# Engineering an antibody Fv against L-rhamnose 1-epimerase

The target is a bacterial L-rhamnose 1-epimerase: MKRVGSITGIKSDKIEYYKKLHAKAWPGVLKKLKECNIRNYSIYLQKIENKHYLFSYFEYTGVDFDKDMKKMAADRITKRWWKETDPTQNPLPEAASKKQVWTNMEEVFHTN

The starting Fv, numbered sequentially along each chain: VH: EVQLVQSGAEVKKPGSSVKVSCKASGGIFTHYGINWVRQAPGQGLEWMGGIFILRGTANYAQKFQGRVTITADESTSTAYMELSSLRSEDTAVYFCARRDFTTTDTLDIWGQGTMVTVSS VL: QSVLTQPPSASGTPGLRVTISCSGSSSNIEEGSVNWYQHLPGTAPKLLIHSDDERASGVPDRFSGSKSGTSASLAISGLQSEDEADYYCAADYLDSDIIVFGGGTKLTVL

Predicted complex (target, then binder):
Amino acid sequence: MKRVGSITGIKSDKIEYYKKLHAKAWPGVLKKLKECNIRNYSIYLQKIENKHYLFSYFEYTGVDFDKDMKKMAADRITKRWWKETDPTQNPLPEAASKKQVWTNMEEVFHTN
Amino acid sequence: EVQLVQSGAEVKKPGSSVKVSCKASGGIFTHYGINWVRQAPGQGLEWMGGIFILRGTANYAQKFQGRVTITADESTSTAYMELSSLRSEDTAVYFCARRDFTTTDTLDIWGQGTMVTVSS
Amino acid sequence: QSVLTQPPSASGTPGLRVTISCSGSSSNIEEGSVNWYQHLPGTAPKLLIHSDDERASGVPDRFSGSKSGTSASLAISGLQSEDEADYYCAADYLDSDIIVFGGGTKLTVL
Repeated sequence: MKRVGSITGIKSDKIEYYKKLHAKAWPGVLKKLKECNIRNYSIYLQKIENKHYLFSYFEYTGVDFDKDMKKMAADRITKRWWKETDPTQNPLPEAASKKQVWTNMEEVFHTN
Repeated sequence: EVQLVQSGAEVKKPGSSVKVSCKASGGIFTHYGINWVRQAPGQGLEWMGGIFILRGTANYAQKFQGRVTITADESTSTAYMELSSLRSEDTAVYFCARRDFTTTDTLDIWGQGTMVTVSS
Repeated sequence: QSVLTQPPSASGTPGLRVTISCSGSSSNIEEGSVNWYQHLPGTAPKLLIHSDDERASGVPDRFSGSKSGTSASLAISGLQSEDEADYYCAADYLDSDIIVFGGGTKLTVL
């Protein structure tokens, strides 16, 4: 099992749209997450000083993470979903330099 | 079940405008798009444009840019297509169709069609 | 001219197989998604195939879709007289909400 914690920024004027999208997340997106062995996927919103950030967590239960992530990235419904979510987000500099949205965080503690 | 019900047939003069309504019943409206496709006599299907309800923005085929306006009213689950500066070649059956971004990303539910006749 | 090219007509014999082709570009057929519609005059179009090769709900197994490069194909096996209709391919552009239709193919069942 692999645990993934990540962070990105969110545009303050896009927070309500982001929440509306996720309140009724698309069945096709949820199906692809499950097919790619992702579970316990949570996204948290926090304001830090004058900026807003999203923190995410999910668990990966598959055998080949890179292969499953490529399968997800090739999925048409998932691409349409990202077309709606990507414009709401402000990637941190490291992620932006790699043309990515999320910055992976170091896990410093885990217990069962 | 989602059903799309369109307003009735219209006869218009050249130079005028027409506004066709498309009411969606029975389903989640905001996470869908409503698209408009027409068929002139003896012609094929022609996509005019569509709106993604939740985002509130519309896209149009180049041919209709500037003459067509597509809008939606979430409170009544109704979309509208308005075509201005009508010409005789705009005589056609106009269909609305649901674009289901959430599963198929295609036009899976169609309205019954609205005949618009443009004659002097 | 239609952005997607289909033969204007096709014919087939009951019980046999017919295919209808659709040619486009890298930006629509190859990179986008291909859909197929059945249209009986006087009615609304009906979705047959979405996502290149997936049948819509209630569509018989004898309808199938395929895509290779910038070309797509609809196949109808076990052809029946009620399959006589107009068939349209359609594609979208991945980077926009734009949809394009083929010119349509009139299928005659002899």

Nothing here has been assayed; all structures and effects on binding are a model's predictions.

## Mutant 1

Computationally, the Fv carrying heavy F101K and light D95E/D97A binds far less well than the starting design. Heavy F101, in CDR-H3, packs against target W26 and R80. In CDR-L3, light D97 forms salt bridges with target R80 and K83, while light D95 only grazes the latter. The mutant cannot be placed reliably on the target. Adding a positive charge and removing a negative one beside target R80 is a plausible cause. The starting design remains the incumbent.

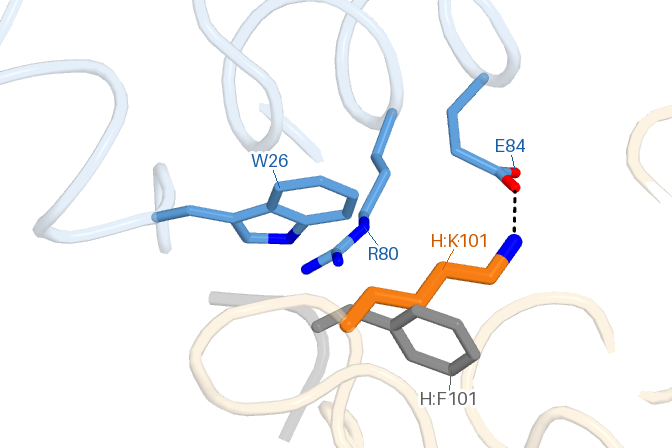
Heavy F101K, with the old side chain in gray, the new one in orange, and target W26, R80 and E84 in blue. These views use one predicted model apiece and draw its polar contacts as dashes; the text goes by what most predictions agree on, which may be fewer bonds.

## Mutant 2

Heavy F101Y/D105E merits a look because it is predicted to impair binding. The tyrosine keeps the phenylalanine's packing against target W26 and R80. Heavy D105, also in CDR-H3, has a salt bridge to target R76, whereas the glutamate merely rests against target R76 and I77. One extra methylene may misplace the charge, although the tyrosine could share the blame.

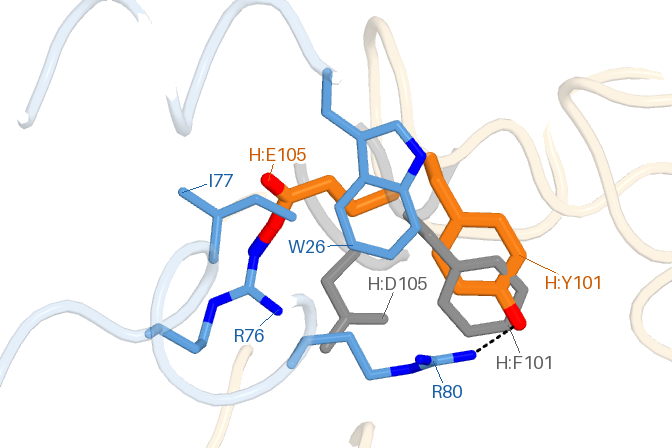
Heavy F101Y/D105E with target W26, R76, I77 and R80.

## Mutant 3

Checked in silico, light S33D/D92E looks like a downgrade. Light S33, in CDR-L1, lies against target R76, and aspartate adds a salt bridge there. In CDR-L3, light E92 keeps its predecessor's bridge to the same arginine. Elsewhere, light L94 leaves target K79, and heavy H31 exchanges its contact with target L21 and hydrogen bond to target W26 for a bond to the target K24 backbone. An extra ion pair does not guarantee a better interface.

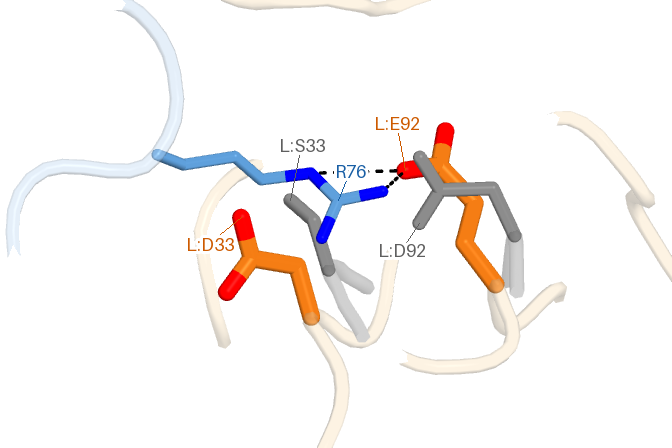
Light S33D/D92E with target R76.

## Mutant 4

Bearing heavy R99T and light D92E, the Fv is predicted to bind less strongly than the incumbent. Heavy R99, in CDR-H3, sits near the like charges of target R76 and R80. Threonine removes that apparent repulsion, and light E92 bridges both arginines. However, heavy T102 loses its backbone hydrogen bond to target G28, and heavy H31 shifts as in mutant 3. The arginine may help shape its loop, or the longer acid, common to both mutants, may fit poorly.

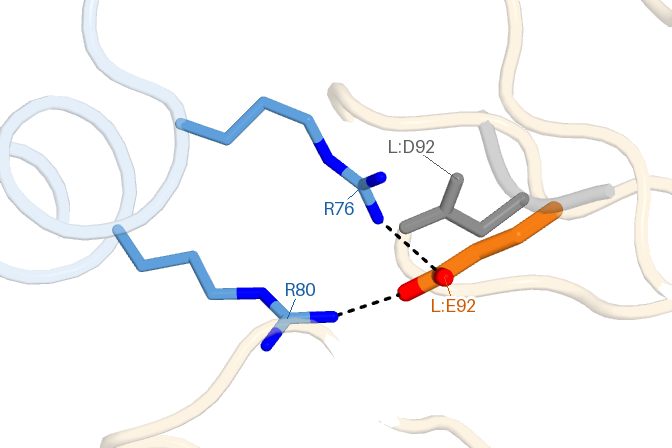
Light D92E with target R76 and R80.

## Mutant 5

In the model, the Fv carrying heavy A58P and light S96G compares favorably with the incumbent. Heavy position 58, in CDR-H2, makes no lasting target contact with either residue, and light position 96, in CDR-L3, only brushes target K83 before and after. Heavy H31 even loses its packing against target W26, so contacts do not explain the gain. Proline restricts a backbone and glycine frees it, and either could favor a useful loop shape. Both substitutions carry forward.

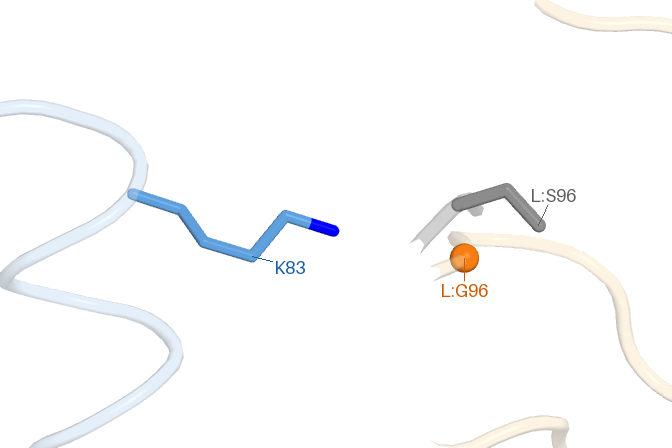
Light S96G with target K83.

## Mutant 6

Heavy F101I/T102V is instructive because it severely impairs predicted binding. In the incumbent, both CDR-H3 residues lie against target W26, heavy F101 also meets target R80, and heavy T102 bonds backbone to backbone with target G28. No dependable complex emerges for the mutant. Replacing a flat ring with a branched chain while removing the neighboring hydroxyl may distort the loop tip, but the two effects cannot be separated.

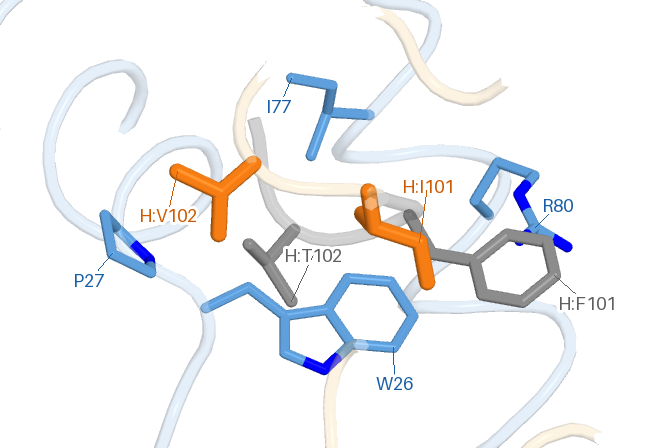
Heavy F101I/T102V with target W26, P27, I77 and R80.

## Mutant 7

Evaluated in silico, heavy R55K with light I29F/E31D looks like an upgrade. In CDR-H2, heavy K55 preserves the arginine's packing against target Y17 and salt bridge to target E84, without its close approach to the positive target R80. In CDR-L1, light F29 makes no stable target contact and light D31 just reaches target R76. Heavy H31 also regains its packing against target W26. Reduced repulsion is a reasonable explanation, though no substitution is tested alone. All three join the incumbent.

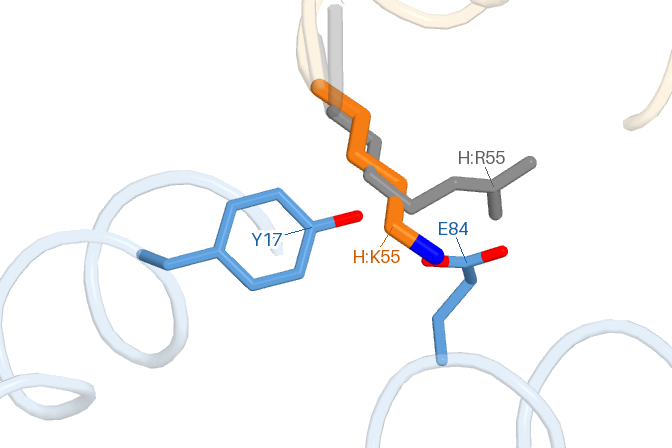
Heavy R55K with target Y17 and E84.

## Mutant 8

With heavy T102V/D105E and light D92R, the Fv is expected to bind much less strongly. In the incumbent, heavy D105 bridges target R76 and R80, light D92 makes a backbone hydrogen bond to target R76, and heavy T102 holds target W26 and G28. The mutant has no trustworthy binding orientation. Turning an acid into an arginine beside this basic patch probably creates repulsion, and both heavy substitutions have already appeared in unfavorable mutants.

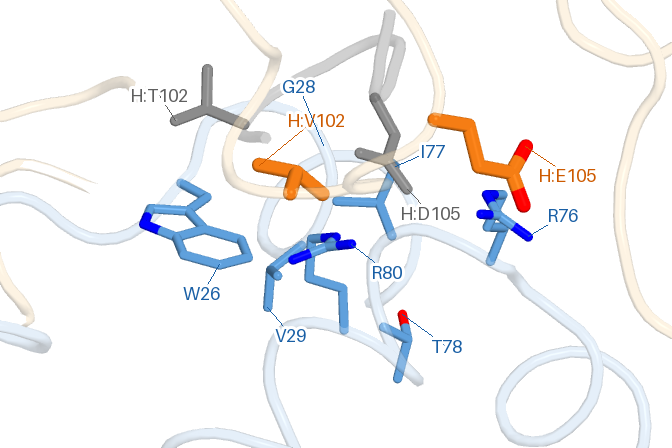
Heavy T102V/D105E, laid onto the earlier design's pose, with target W26, G28, V29, R76, I77, T78 and R80.

## Mutant 9

Computationally, the Fv carrying light S33Y/L94Y/D97S compares very unfavorably with the incumbent. Light Y33 still lies against target R76, but CDR-L3 gives up two anchors. Light L94 packs along target R76, K79 and R80, and light D97 pairs with target R80 and K83; neither replacement keeps a steady contact. Leucine seems to suit the aliphatic stems of these basic side chains, while aspartate answers their charged tips as serine cannot.

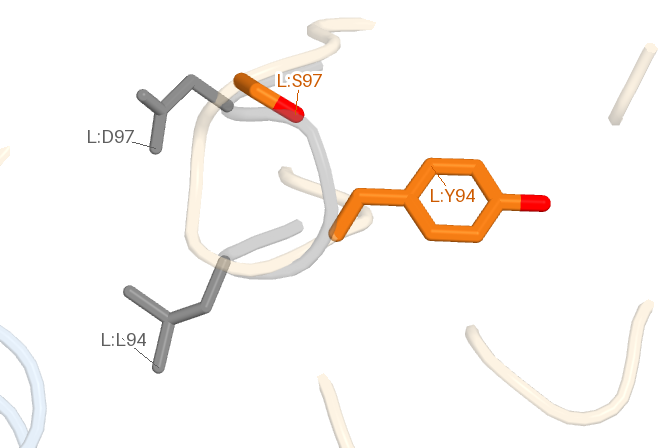
Light L94Y/D97S, with the old binder laid onto the new pose and no target residue near enough to draw.

## Mutant 10

Heavy F52Y/R99K/D105G deserves attention because it sharply weakens modelled binding. In CDR-H2, heavy Y52 packs against target E84 as the phenylalanine does, while heavy K99 has no lasting target contact. The clearest loss is at heavy position 105, where glycine abandons the salt bridges to target R76 and R80 and only skims target I77. The missing carboxylate probably matters, and glycine may also loosen CDR-H3.

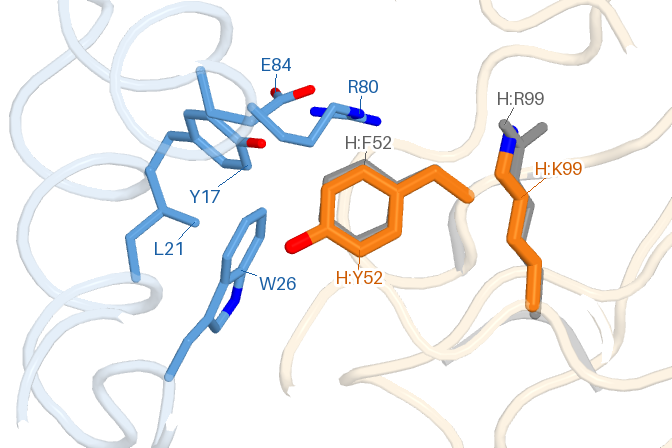
Heavy F52Y/R99K with target Y17, L21, W26, R80 and E84.

## Mutant 11

Examined in silico, heavy T106V with light I98Y looks like an improvement. Neither position, in CDR-H3 and CDR-L3 respectively, holds a target contact before or after. The changes appear elsewhere: heavy F52 now packs against target W26, and target K83 gains packing from light L94 while losing its salt bridge to light D97. The substitutions may act indirectly, by adjusting how the loops sit. Both are kept in the new incumbent.

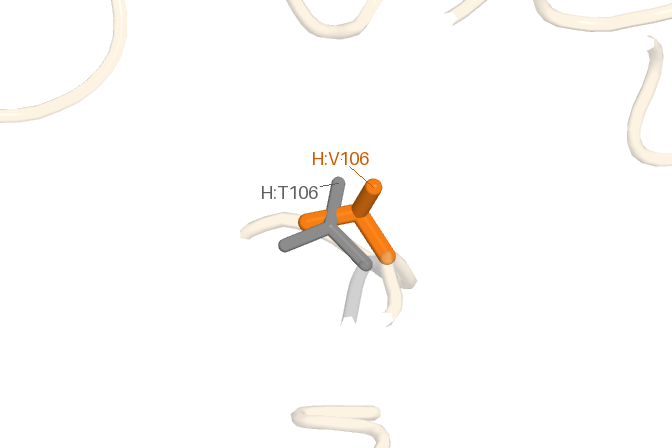
Heavy T106V, with no target residue near enough to draw.

## Mutant 12

Bearing the reversions heavy K55R and light G96S, the Fv is predicted to bind far less strongly. Heavy R55 still engages target Y17 and E84, and light S96 makes a glancing contact with target K83 that glycine lacks. Target K83 swaps its packing with light L94 for the old bridge to light D97, and heavy D105 loses packing against target R76. These modest shifts hardly explain so large a drop, but at least one of heavy K55 and light G96 evidently matters.

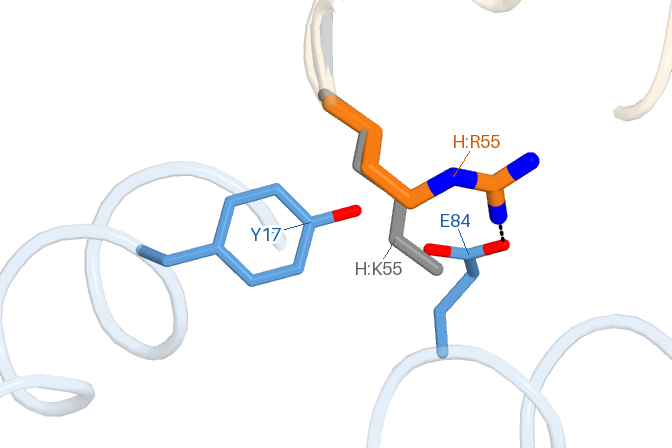
Heavy K55R with target Y17 and E84.

## Mutant 13

By computation, the Fv carrying heavy F29W/H31R/L54T binds much worse than the incumbent. In CDR-H1, heavy F29 has no persistent target contact, but heavy H31 lies against target L21 and K24 and hydrogen-bonds to target W26. Heavy L54, in CDR-H2, covers target Y17, K20 and L21. The model finds no convincing placement for the mutant. Arginine may be repelled by the target lysines, and threonine offers less nonpolar surface than leucine.

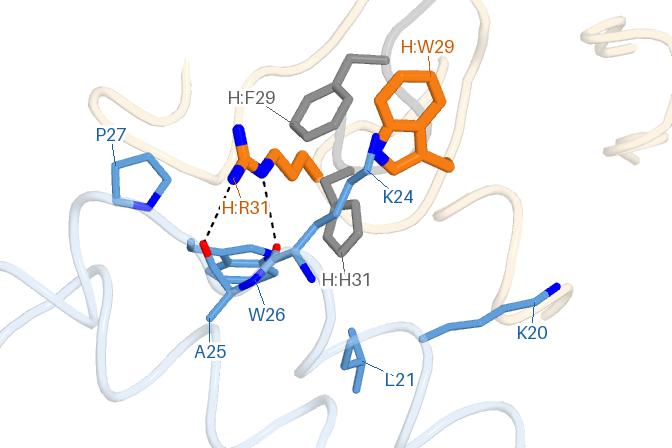
Heavy F29W/H31R with target K20, L21, K24, A25, W26 and P27.

## Mutant 14

Heavy D105Y with light L94E is worth examining because it greatly impairs predicted binding. Heavy Y105 packs against target R76, I77 and R80 and bonds to the target backbone, but forfeits both of the aspartate's salt bridges. Light E94 retains a backbone hydrogen bond to target K83, yet loses the leucine's packing and forms no ion pair. The basic patch appears to need charge and nonpolar contact at particular places, so the acid cannot simply be moved.

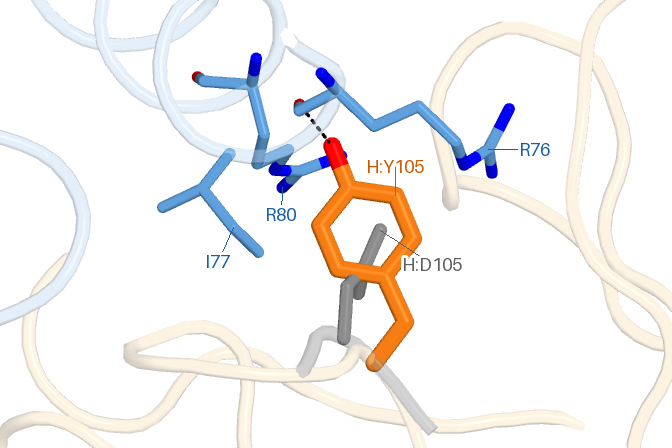
Heavy D105Y with target R76, I77 and R80.

## Mutant 15

Checked in silico, heavy F101V with light S33D looks about even with the incumbent. Valine maintains the packing against target W26 and R80, and light D33 adds a salt bridge to target R76. Heavy H31 loses its contact with target L21 and its hydrogen bond to target W26. An aromatic ring at heavy position 101 thus seems dispensable here, although gains and losses may cancel. Neither substitution is retained.

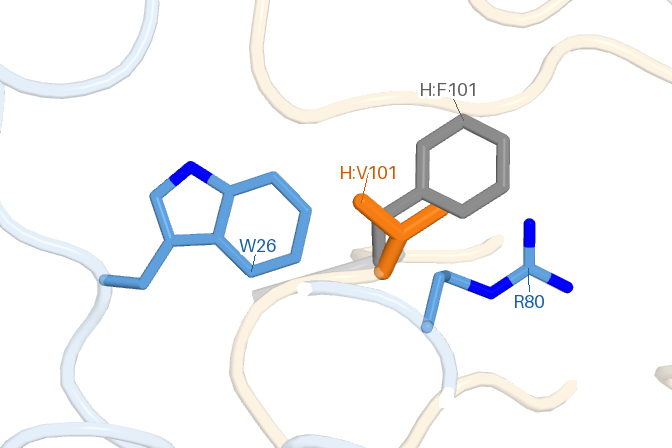
Heavy F101V with target W26 and R80.

## Mutant 16

With heavy F29I/R99Q/T104Y, the Fv is expected to bind far more weakly. Heavy position 29 still lacks a steady contact, and heavy position 104, in CDR-H3, still only grazes target I77. Heavy Q99 removes a positive charge near target R76 and R80, which ought to help, while target K83 again switches from light L94 to light D97. The contacts leave the size of the loss unexplained; an altered CDR-H3 shape is one possibility.

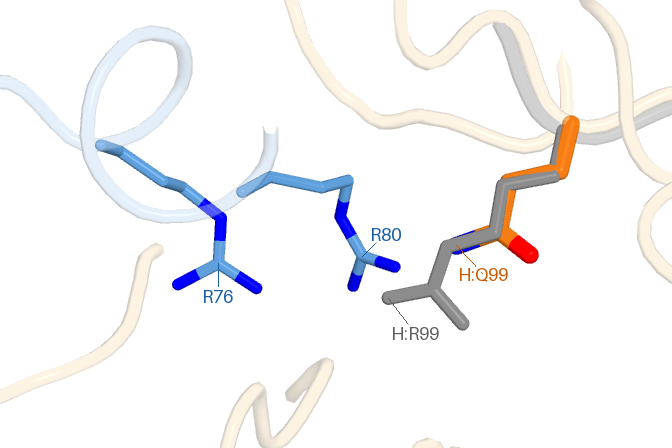
Heavy R99Q with target R76 and R80.

## Mutant 17

Computationally, the Fv carrying heavy K55R and light D97W falls far short of the incumbent. Heavy K55 contacts target Y17 and pairs with target E84, and light D97 pairs with target R80. The mutant yields no reliable complex in which to inspect new contacts. Tryptophan removes an acid and adds bulk beside the basic patch, but the heavy reversion, shared with mutant 12, may also contribute.

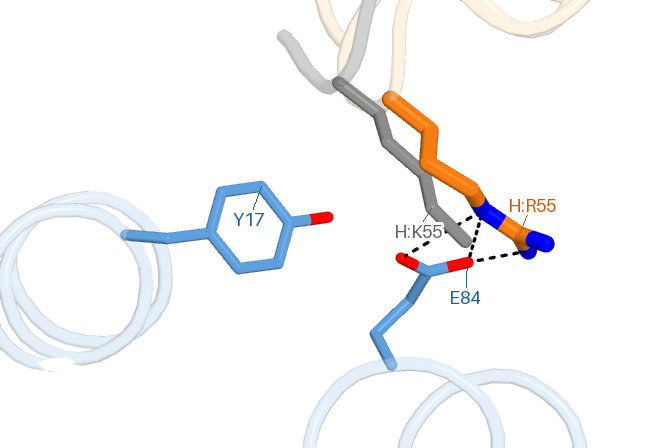
Heavy K55R beside target Y17 and E84.

## What the target wants from a binder

The best design is mutant 11, which carries heavy R55K/A58P/T106V and light I29F/E31D/S96G/I98Y. It is predicted to bind far better than the starting Fv, through a confidently modelled interface.

Its sequence is: VH: EVQLVQSGAEVKKPGSSVKVSCKASGGIFTHYGINWVRQAPGQGLEWMGGIFILKGTPNYAQKFQGRVTITADESTSTAYMELSSLRSEDTAVYFCARRDFTTTDVLDIWGQGTMVTVSS VL: QSVLTQPPSASGTPGLRVTISCSGSSSNFEDGSVNWYQHLPGTAPKLLIHSDDERASGVPDRFSGSKSGTSASLAISGLQSEDEADYYCAADYLDGDYIVFGGGTKLTVL

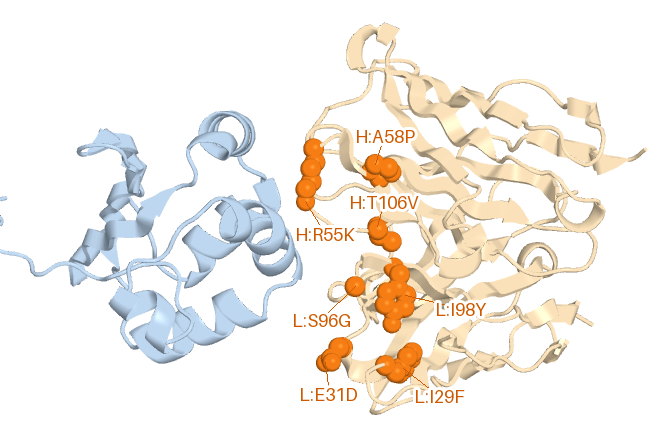
The final complex, with the target in pale blue, the binder in pale orange and side chains that differ from the start as orange spheres.

The predictions favor short acids around target R76 and R80, namely heavy D105 and light D92 and D97, together with a nonpolar light L94 along target K79, R80 and K83. At target W26 they favor hydrophobic packing from heavy F52 and F101, with heavy T102 alongside bonding to the target G28 backbone. Valine at heavy position 101 is tolerated, at least together with light S33D. Heavy H31 and L54 cover the surface around target L21, and heavy K55 supplies the positive partner for target E84.

The predictions disfavor combinations that remove or lengthen those acids, replace light L94 with tyrosine or glutamate, or bring new positive charges to the target's basic residues. They also favor keeping heavy R99 despite its apparent repulsion, since every mutant that replaces it fares worse. The predicted gains come from mutants that preserve the central contacts and mostly alter loop positions with little or no target contact. Because every mutant combines substitutions, each preference for a single residue remains an inference.